Editing an antibody Fv against a bacterial methyltransferase DNA-binding domain protein

The target was a bacterial protein containing the DNA-binding domain of a methylated-DNA-[protein]-cysteine S-methyltransferase. The site spanned several helices and two loops. All structures and binding changes described here came from computational prediction, and none was measured.

Target sequence: MSWDPVFRLVQRIPRGRVLTYGALAKALRLPGGARSAGRAMAATPSGKGIPWHRVVGEHGKILIREPYASLQRRLLESEGITIIESRADLKRHLWKPSKKSPPKYRTPKKRIQR

Starting Fv: VH: QVQLQESGPGLVKPSETLSLTCTVSGGPLLSVNIASGWIRQPPGKGLEWIGSIYDVGFSHYNPSLKSRVTISVDTSKNQFSLKMNSMTAADTAVYYCAREHIIVGAVGGVYAGTYIEYWGQGTLVTVSS VL: QSALTQPPSVSGAPGQRVAISCTGSSASVFDGFNDHWYQQLPRTAPKLLIYGSSNRPSGVPDRFSGSQSGTSASLVITGLQPEDEADYFCQSEDSISNAAVFGTGTKVTVL

Here is the predicted structure of the unmutated complex.
Amino acid sequence: MSWDPVFRLVQRIPRGRVLTYGALAKALRLPGGARSAGRAMAATPSGKGIPWHRVVGEHGKILIREPYASLQRRLLESEGITIIESRADLKRHLWKPSKKSPPKYRTPKKRIQR
Amino acid sequence: QVQLQESGPGLVKPSETLSLTCTVSGGPLLSVNIASGWIRQPPGKGLEWIGSIYDVGFSHYNPSLKSRVTISVDTSKNQFSLKMNSMTAADTAVYYCAREHIIVGAVGGVYAGTYIEYWGQGTLVTVSS
Amino acid sequence: QSALTQPPSVSGAPGQRVAISCTGSSASVFDGFNDHWYQQLPRTAPKLLIYGSSNRPSGVPDRFSGSQSGTSASLVITGLQPEDEADYFCQSEDSISNAAVFGTGTKVTVL
Repeated sequence: MSWDPVFRLVQRIPRGRVLTYGALAKALRLPGGARSAGRAMAATPSGKGIPWHRVVGEHGKILIREPYASLQRRLLESEGITIIESRADLKRHLWKPSKKSPPKYRTPKKRIQR
Repeated sequence: QVQLQESGPGLVKPSETLSLTCTVSGGPLLSVNIASGWIRQPPGKGLEWIGSIYDVGFSHYNPSLKSRVTISVDTSKNQFSLKMNSMTAADTAVYYCAREHIIVGAVGGVYAGTYIEYWGQGTLVTVSS
Repeated sequence: QSALTQPPSVSGAPGQRVAISCTGSSASVFDGFNDHWYQQLPRTAPKLLIYGSSNRPSGVPDRFSGSQSGTSASLVITGLQPEDEADYFCQSEDSISNAAVFGTGTKVTVL
């Protein structure tokens, strides 16, 4: 089964904007919600430059551990996103996808345990 | 298709500075999910991570080596380098450059990590008077 | 402080199963996501064998498998072949120093 719809949507997040894991899952109607979106991000292909750093937790929170939290913060700041107390300001930087929705994701056969 | 090749001197005198360069072909040095790193292996021993450099100039080093190590990039030549000051006999090792993949996940919690996707062939550096 | 512990050597006859343990501490990032394995054939550079505990990159035979539980990871080789004679290293990260940490290495001998 393909996670390509997740990668395509994440690739559309503009420089200087962010999306939450929950919003990503909702836009694609992924079974399992934010967990499925997070699992898909973990399968990100090498070398395509998919902007994992533009996906944050609820209320804009940077959720990952060090040293990767510092990397994500610096990547977001390099794009002009204000980070205060480990949070991106969603009022200013939340991306709202276009009214044209990406193709709806169909539930694949489950290949990953748990 | 991605290939990494180390270059630099094979012999360094004690107290001097090691300088190694890694040339990368078939892909970028850095991107949001790619890092570049150095690892060493003393003869007959295991692997030791030296440090990594990430996109936007972010570097992260092994604490035991941090005071004498610098990793830098030259994007115009698709190269990155290692400088290690104050070399001693204990620093004799094969030095590998590496291309690393950064992965992020959030299953039941927040996960992030890095693994080495491609290794250079290694270059032996001997520290001897 | 922090090399992950592996047995120095394991051996098996062709066709047999061998297992290699990789044991960390409570500081080791063994979250089912951050244990990786590398194969080092004689006189060559290491090569990625398993990443993220159980994922095989393209070109790695399915007789290699990985798993993780608690503060330990395991690499299993089934159907042991002569070309599997190599050194095997696990890798994780240390949550206190945030350093990448390799295991002590295991030599697999094919009898």

H: and L: mark the binder's heavy and light chains, numbered sequentially rather than by an antibody scheme. Residues without a prefix belong to the target. At the start, CDR-H1 lay near Gly49 and Trp52, CDR-H2 covered the helix from Pro67 to Leu75, and CDR-H3 reached Ala42, Ser46, Ile64 and Tyr68. The light chain met Arg65. Each design was compared with its parent, the best design up to that point.

1. H:S31D changed a CDR-H1 serine that only grazed Gly49. This binder was predicted to bind more strongly than the parent. H:Asp31 rested against Gly47 and hydrogen bonded to the Gly49 backbone. Glycine-rich loops leave their backbone accessible, so the aspartate probably helped by giving this one a polar partner within reach. The edit was carried forward.

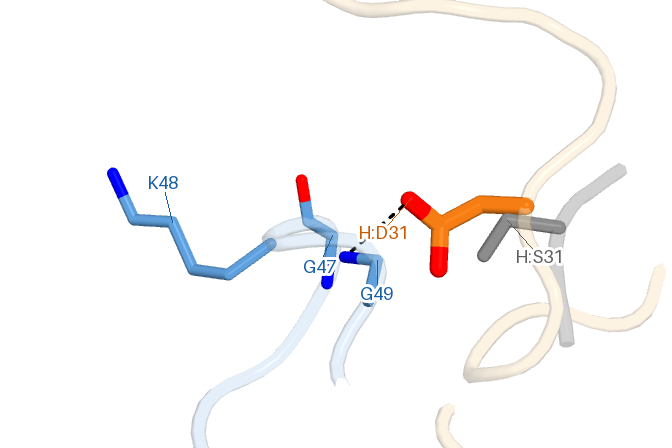
H:S31D beside Gly47, Lys48 and Gly49, with the old side chain gray, the new one orange and target residues blue. Dashes in these pictures mark polar contacts in a single prediction; a bond that most other predictions lack is treated as absent in the text.

2. L:D31G removed a CDR-L1 side chain that had no lasting contact with the target. The predicted interface was about as good as the parent's. The glycine made no steady contact either, and small gains and losses elsewhere apparently balanced. The aspartate seemed to contribute little, but the parent stayed as it was.

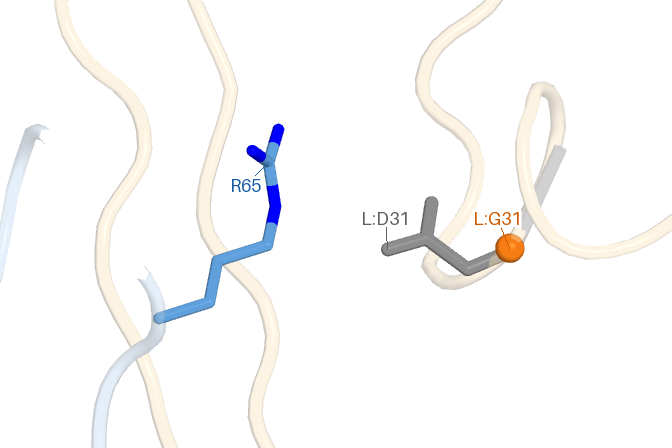
L:D31G shown with Arg65.

3. H:I102L swapped a CDR-H3 isoleucine lying against Trp52 for its isomer. The binder's modelled hold on the target was essentially unchanged. Leucine kept Trp52 and also reached Tyr68, while H:Thr114 lost a backbone hydrogen bond to Tyr68. Either aliphatic shape seemed to suit these aromatic neighbours, and the edit was not kept.

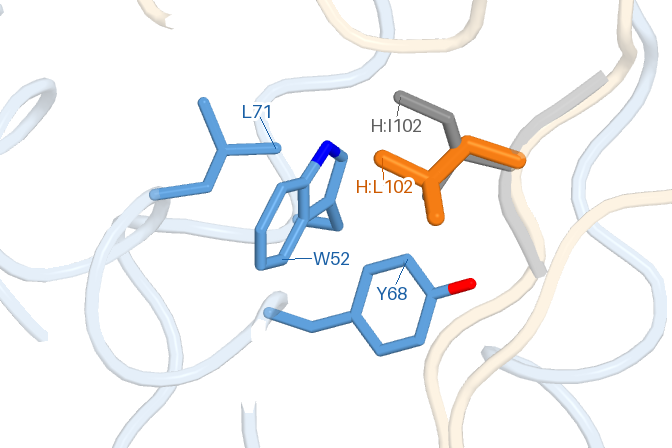
H:I102L with Trp52, Tyr68 and Leu71.

4. H:Y54I replaced the CDR-H2 tyrosine that leaned on Leu71. Predicted binding was far weaker than the parent's. Isoleucine touched Pro67, Tyr68 and Leu71, and H:Asp55 gained a salt bridge with Arg74, but H:Asp31 lost its contacts with Gly47 and Gly49. A branched side chain in place of a flat ring may have shifted how the binder sat, trading a useful loop contact for less useful ones on the helix.

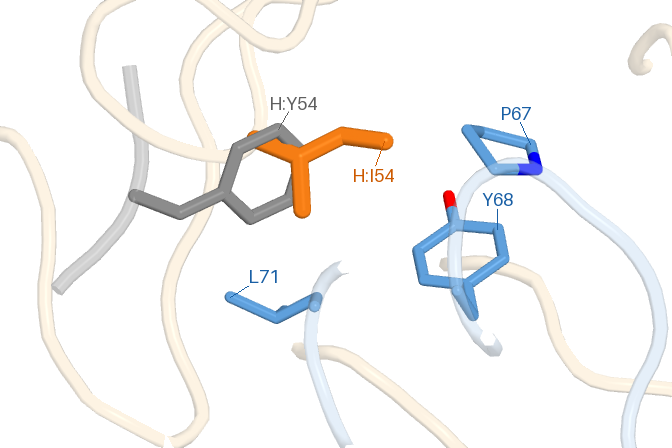
H:Y54I with Pro67, Tyr68 and Leu71.

5. H:N33L and H:G113R came together. H:Asn33 in CDR-H1 had hydrogen bonded to the backbone of Gly49 and Ile50, while H:Gly113 in CDR-H3 had brushed Arg65 and Tyr68. The computed interface was much worse than the parent's. Leucine contacted Thr44, Ile50 and Trp52, but its side chain could not hydrogen bond, and H:Asp31 again let go of the loop. The arginine only skimmed Tyr68. Lost polar pairing or added bulk could have been responsible, and the pair did not separate them.

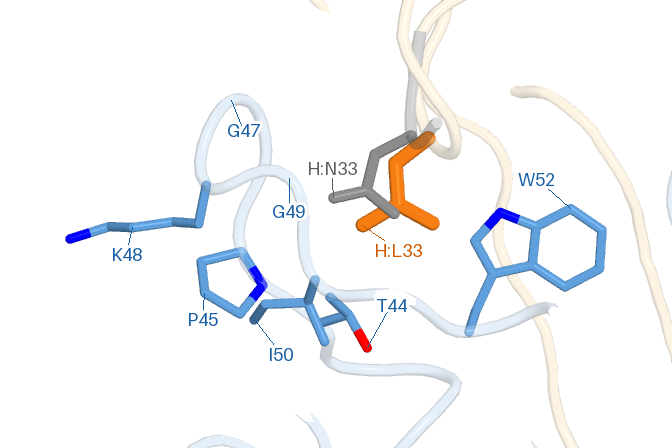
H:N33L with the Thr44 to Trp52 region, including Gly49 and Ile50.

6. H:G113Q was paired with H:E117R, changing the same glycine near Arg65 and Tyr68 and a CDR-H3 glutamate that hydrogen bonded to Ser46. The predicted hold loosened greatly. Glutamine made only slight contact with Tyr68, and arginine found no steady partner. L:Val29 and L:Asn34 also lost Arg65. The charge reversal gave up a hydrogen bond and the glutamine may have crowded the light chain's approach, though neither edit could be blamed alone.

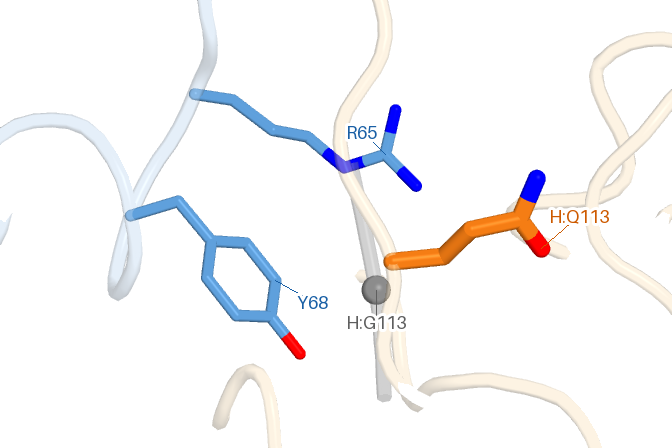
H:G113Q with Arg65 and Tyr68.

7. H:A112K lengthened a CDR-H3 alanine that nestled against Ile64 and Tyr68 and hydrogen bonded through its backbone to Arg65. This binder was expected to bind far more weakly than the parent. Lysine touched Arg65 and Tyr68, but brought its positive charge close to that of Arg65. The Ile64 contact and the backbone bond disappeared, as did two light-chain contacts with Arg65. The spot was probably too tight and too positive for a long basic residue.

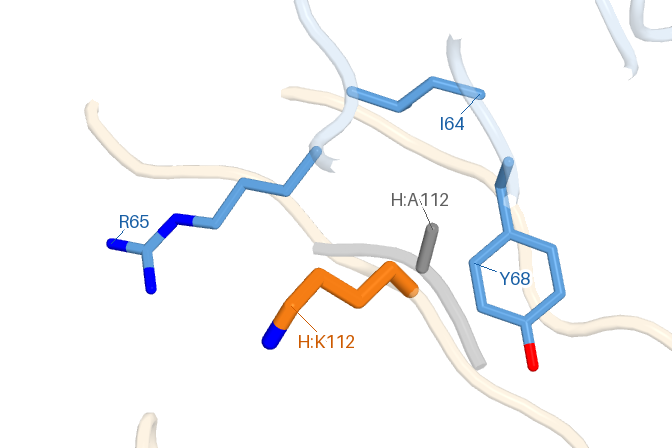
H:A112K with Ile64, Arg65 and Tyr68.

8. H:V104W and H:E117V were both in CDR-H3. H:Val104 had touched Trp52 and Ile64 and shared a backbone-to-backbone hydrogen bond with Ala42, and H:Glu117 had bonded to Ser46. The modelled interface was worse than the parent's. Tryptophan spread across Trp52, His53, Ile64, Leu71, Gln72 and Leu75, and the new valine rested on Ser46. However, both original hydrogen bonds went, along with the one from H:Val32 to Trp52. Broader contact apparently did not repay those losses, though each edit's share was unclear.

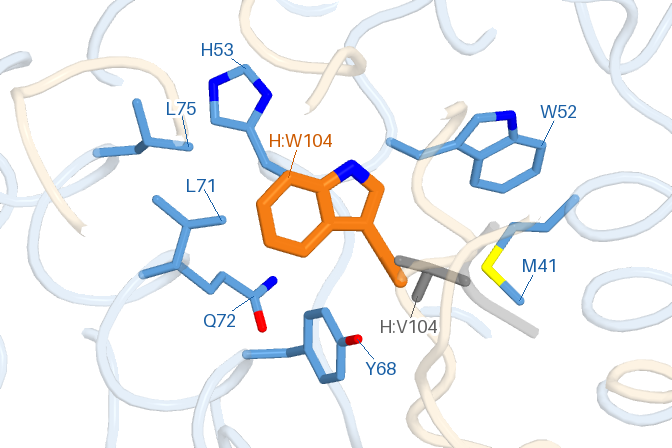
H:V104W among Met41, Trp52, His53, Tyr68, Leu71, Gln72 and Leu75.

9. H:G113D changed only the glycine that lightly touched Arg65 and Tyr68. The binder's computed grip loosened. Aspartate formed no salt bridge with Arg65 and merely grazed Tyr68, while H:Asp31 lost its loop contacts and L:Val29 lost Arg65. Basic, neutral and acidic replacements had now all appeared in designs predicted to be weaker, although only this one stood alone. That suggested a need for glycine's small size or backbone freedom, whatever the charge.

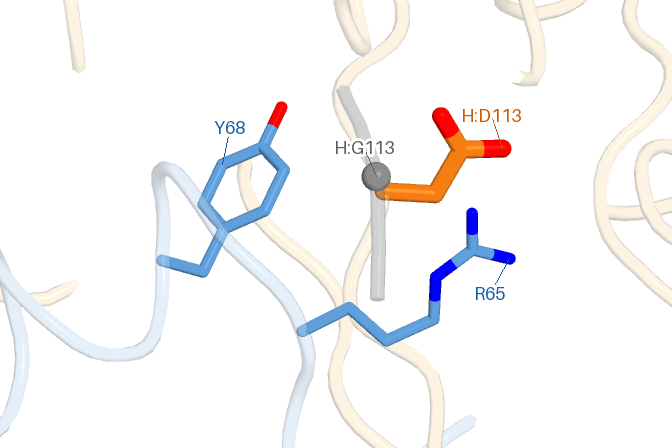
H:G113D with Arg65 and Tyr68.

10. H:H101N replaced a CDR-H3 histidine that hydrogen bonded to the Thr44 backbone and lay against Pro45 and Ser46. This binder was predicted to bind more weakly than the parent. Asparagine kept only the Ser46 contact, and nothing else was gained or lost. It can hydrogen bond too, but probably lacked the reach and flat surface of the imidazole ring.

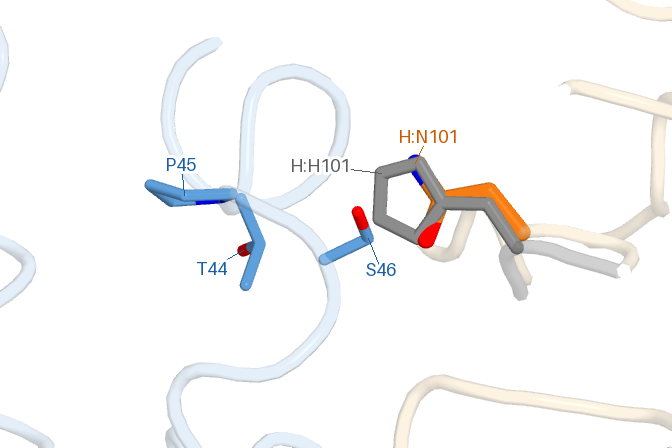
H:H101N with Thr44, Pro45 and Ser46.

11. H:Y54R and H:A112R put arginines in place of the tyrosine on Leu71 and the alanine beside Ile64, Arg65 and Tyr68. The predicted interface was poorer than the parent's. H:Arg54 hardly reached Tyr68, H:Arg112 had no stable contact, and contacts with Pro45 and Pro67 dropped away elsewhere. Long, charged side chains seemed ill suited to both spots. The contacts did not explain why this pair cost less than H:A112K alone.

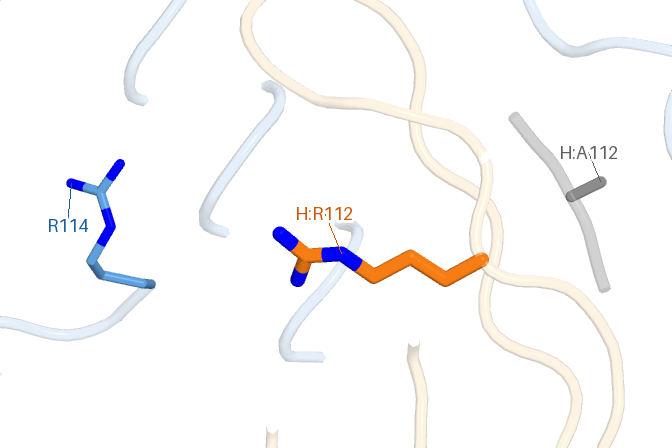
H:A112R with the target's Arg114, the old binder laid onto the new pose.

12. H:Y54F removed just the hydroxyl from the tyrosine resting on Leu71. The expected hold on the target stayed about the same. Phenylalanine kept Leu71 and added Tyr68. Taken with the isoleucine and arginine variants, this suggested that the aromatic ring mattered and the hydroxyl was dispensable. The parent kept its tyrosine.

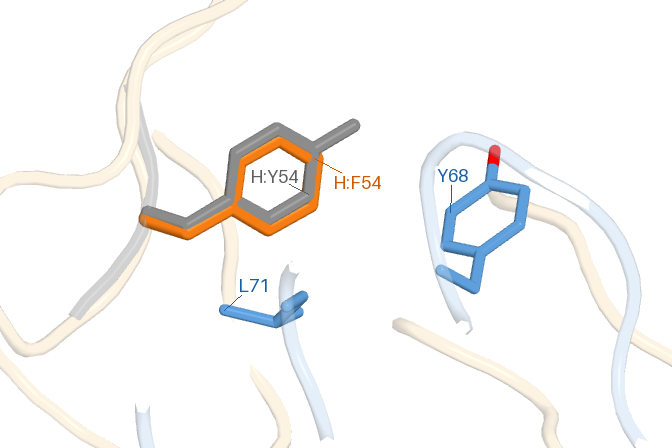
H:Y54F with Tyr68 and Leu71.

13. H:N33T was combined with L:F33Y. The asparagine had bonded to the backbone of Gly49 and Ile50, and the CDR-L1 phenylalanine had touched Ala42. This binder was predicted to bind more strongly than the parent. Threonine hydrogen bonded to the Gly47 backbone, the tyrosine had no steady target contact, and H:Ala106 picked up Ile64. Unlike leucine, threonine preserved a polar link to the loop, which may have helped, but neither edit was tested alone. Both were carried forward with H:S31D as the new parent.

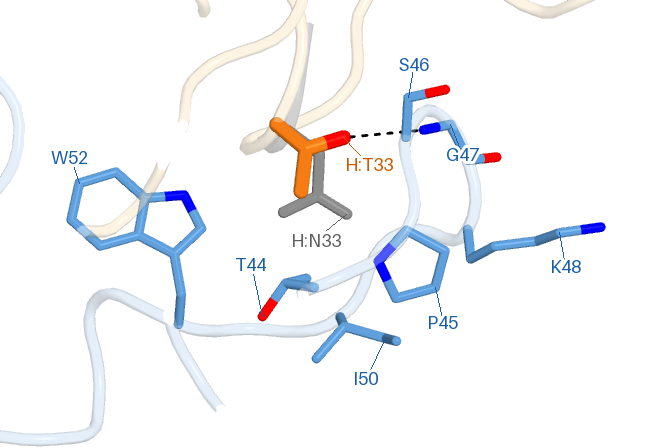
H:N33T with the Thr44 to Trp52 region, including Ser46 and Gly47.

14. H:V32I and H:F58I introduced two isoleucines. H:Val32 in CDR-H1 had contacted Gly49, Trp52 and Leu75, and H:Phe58 in CDR-H2 had covered Pro67, Ser70, Leu71 and Arg74. The computed interface was far worse than the parent's. H:Ile32 kept the backbone bond to Trp52 but traded side-chain contact with it for Pro51, and H:Ile58 no longer reached Pro67. H:Ala112 and H:Thr114 also lost their backbone bonds to Arg65 and Tyr68. One or both shape changes probably unseated CDR-H3.

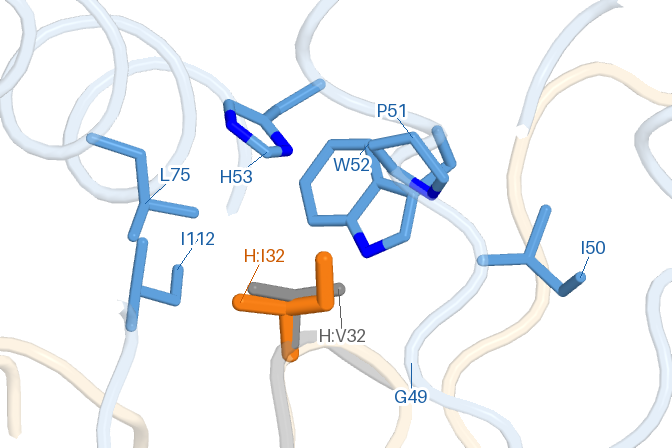
H:V32I with Gly49, Ile50, Pro51, Trp52, His53 and Leu75.

15. H:D55A and L:N55K changed a CDR-H2 aspartate touching Leu75 and a CDR-L2 asparagine with no regular target contact. The modelled hold was roughly unchanged. Alanine brushed Leu71 and Leu75, lysine found no partner, and H:Ala106 lost Leu63 and Ile64. Neither position appeared critical, unless their effects cancelled, and neither edit was kept.

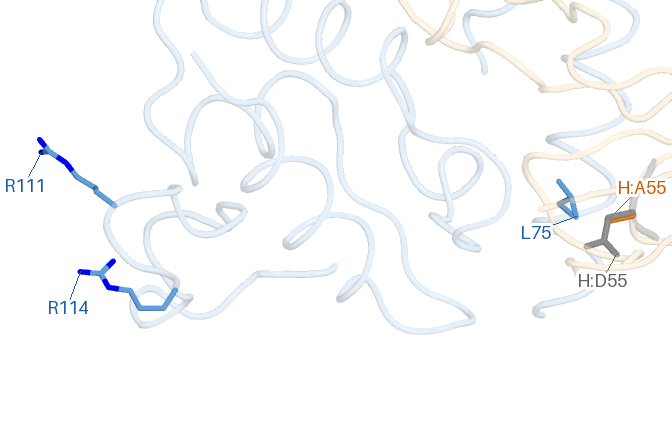
H:D55A with the target's Leu75, Arg111 and Arg114.

The best design overall was design 13, carrying H:S31D, H:N33T and L:F33Y. It was predicted to bind far better than the starting Fv, with a confidently modelled interface.

Final Fv: VH: QVQLQESGPGLVKPSETLSLTCTVSGGPLLDVTIASGWIRQPPGKGLEWIGSIYDVGFSHYNPSLKSRVTISVDTSKNQFSLKMNSMTAADTAVYYCAREHIIVGAVGGVYAGTYIEYWGQGTLVTVSS VL: QSALTQPPSVSGAPGQRVAISCTGSSASVFDGYNDHWYQQLPRTAPKLLIYGSSNRPSGVPDRFSGSQSGTSASLVITGLQPEDEADYFCQSEDSISNAAVFGTGTKVTVL

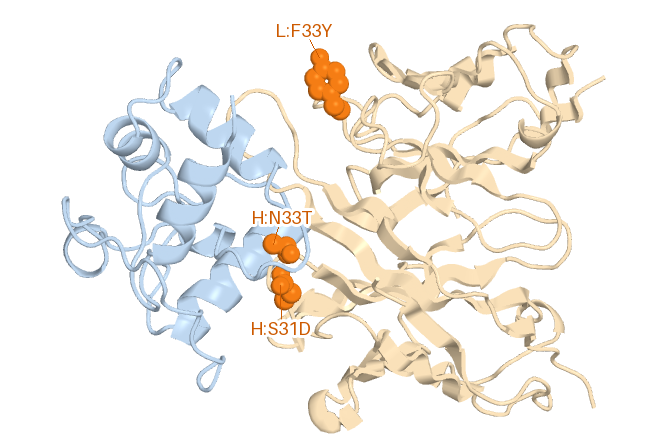
The final complex, with the target pale blue, the binder pale orange and side chains that differ from the start as orange spheres.

Overall, the predictions favored polar partners for the Thr44 to Gly49 loop: H:Asp31, H:Thr33 and H:His101, with H:Glu117 bonding to Ser46. On the Pro67 to Leu75 helix they favored an aromatic ring at H:54, either tyrosine or phenylalanine, and less certainly at H:58. Compact hydrophobic residues suited the region around Trp52 and Tyr68, with valine at H:32 and H:104 and isoleucine or leucine at H:102. Beside Arg65 and Tyr68, they favored keeping H:Ala112 and H:Gly113 small, while H:Thr114 and L:Glu93, both unedited, supplied hydrogen bonds and a salt bridge. They disfavored positive charge near Arg65, a side chain at H:113, and extra hydrophobic contact bought at the cost of backbone hydrogen bonds.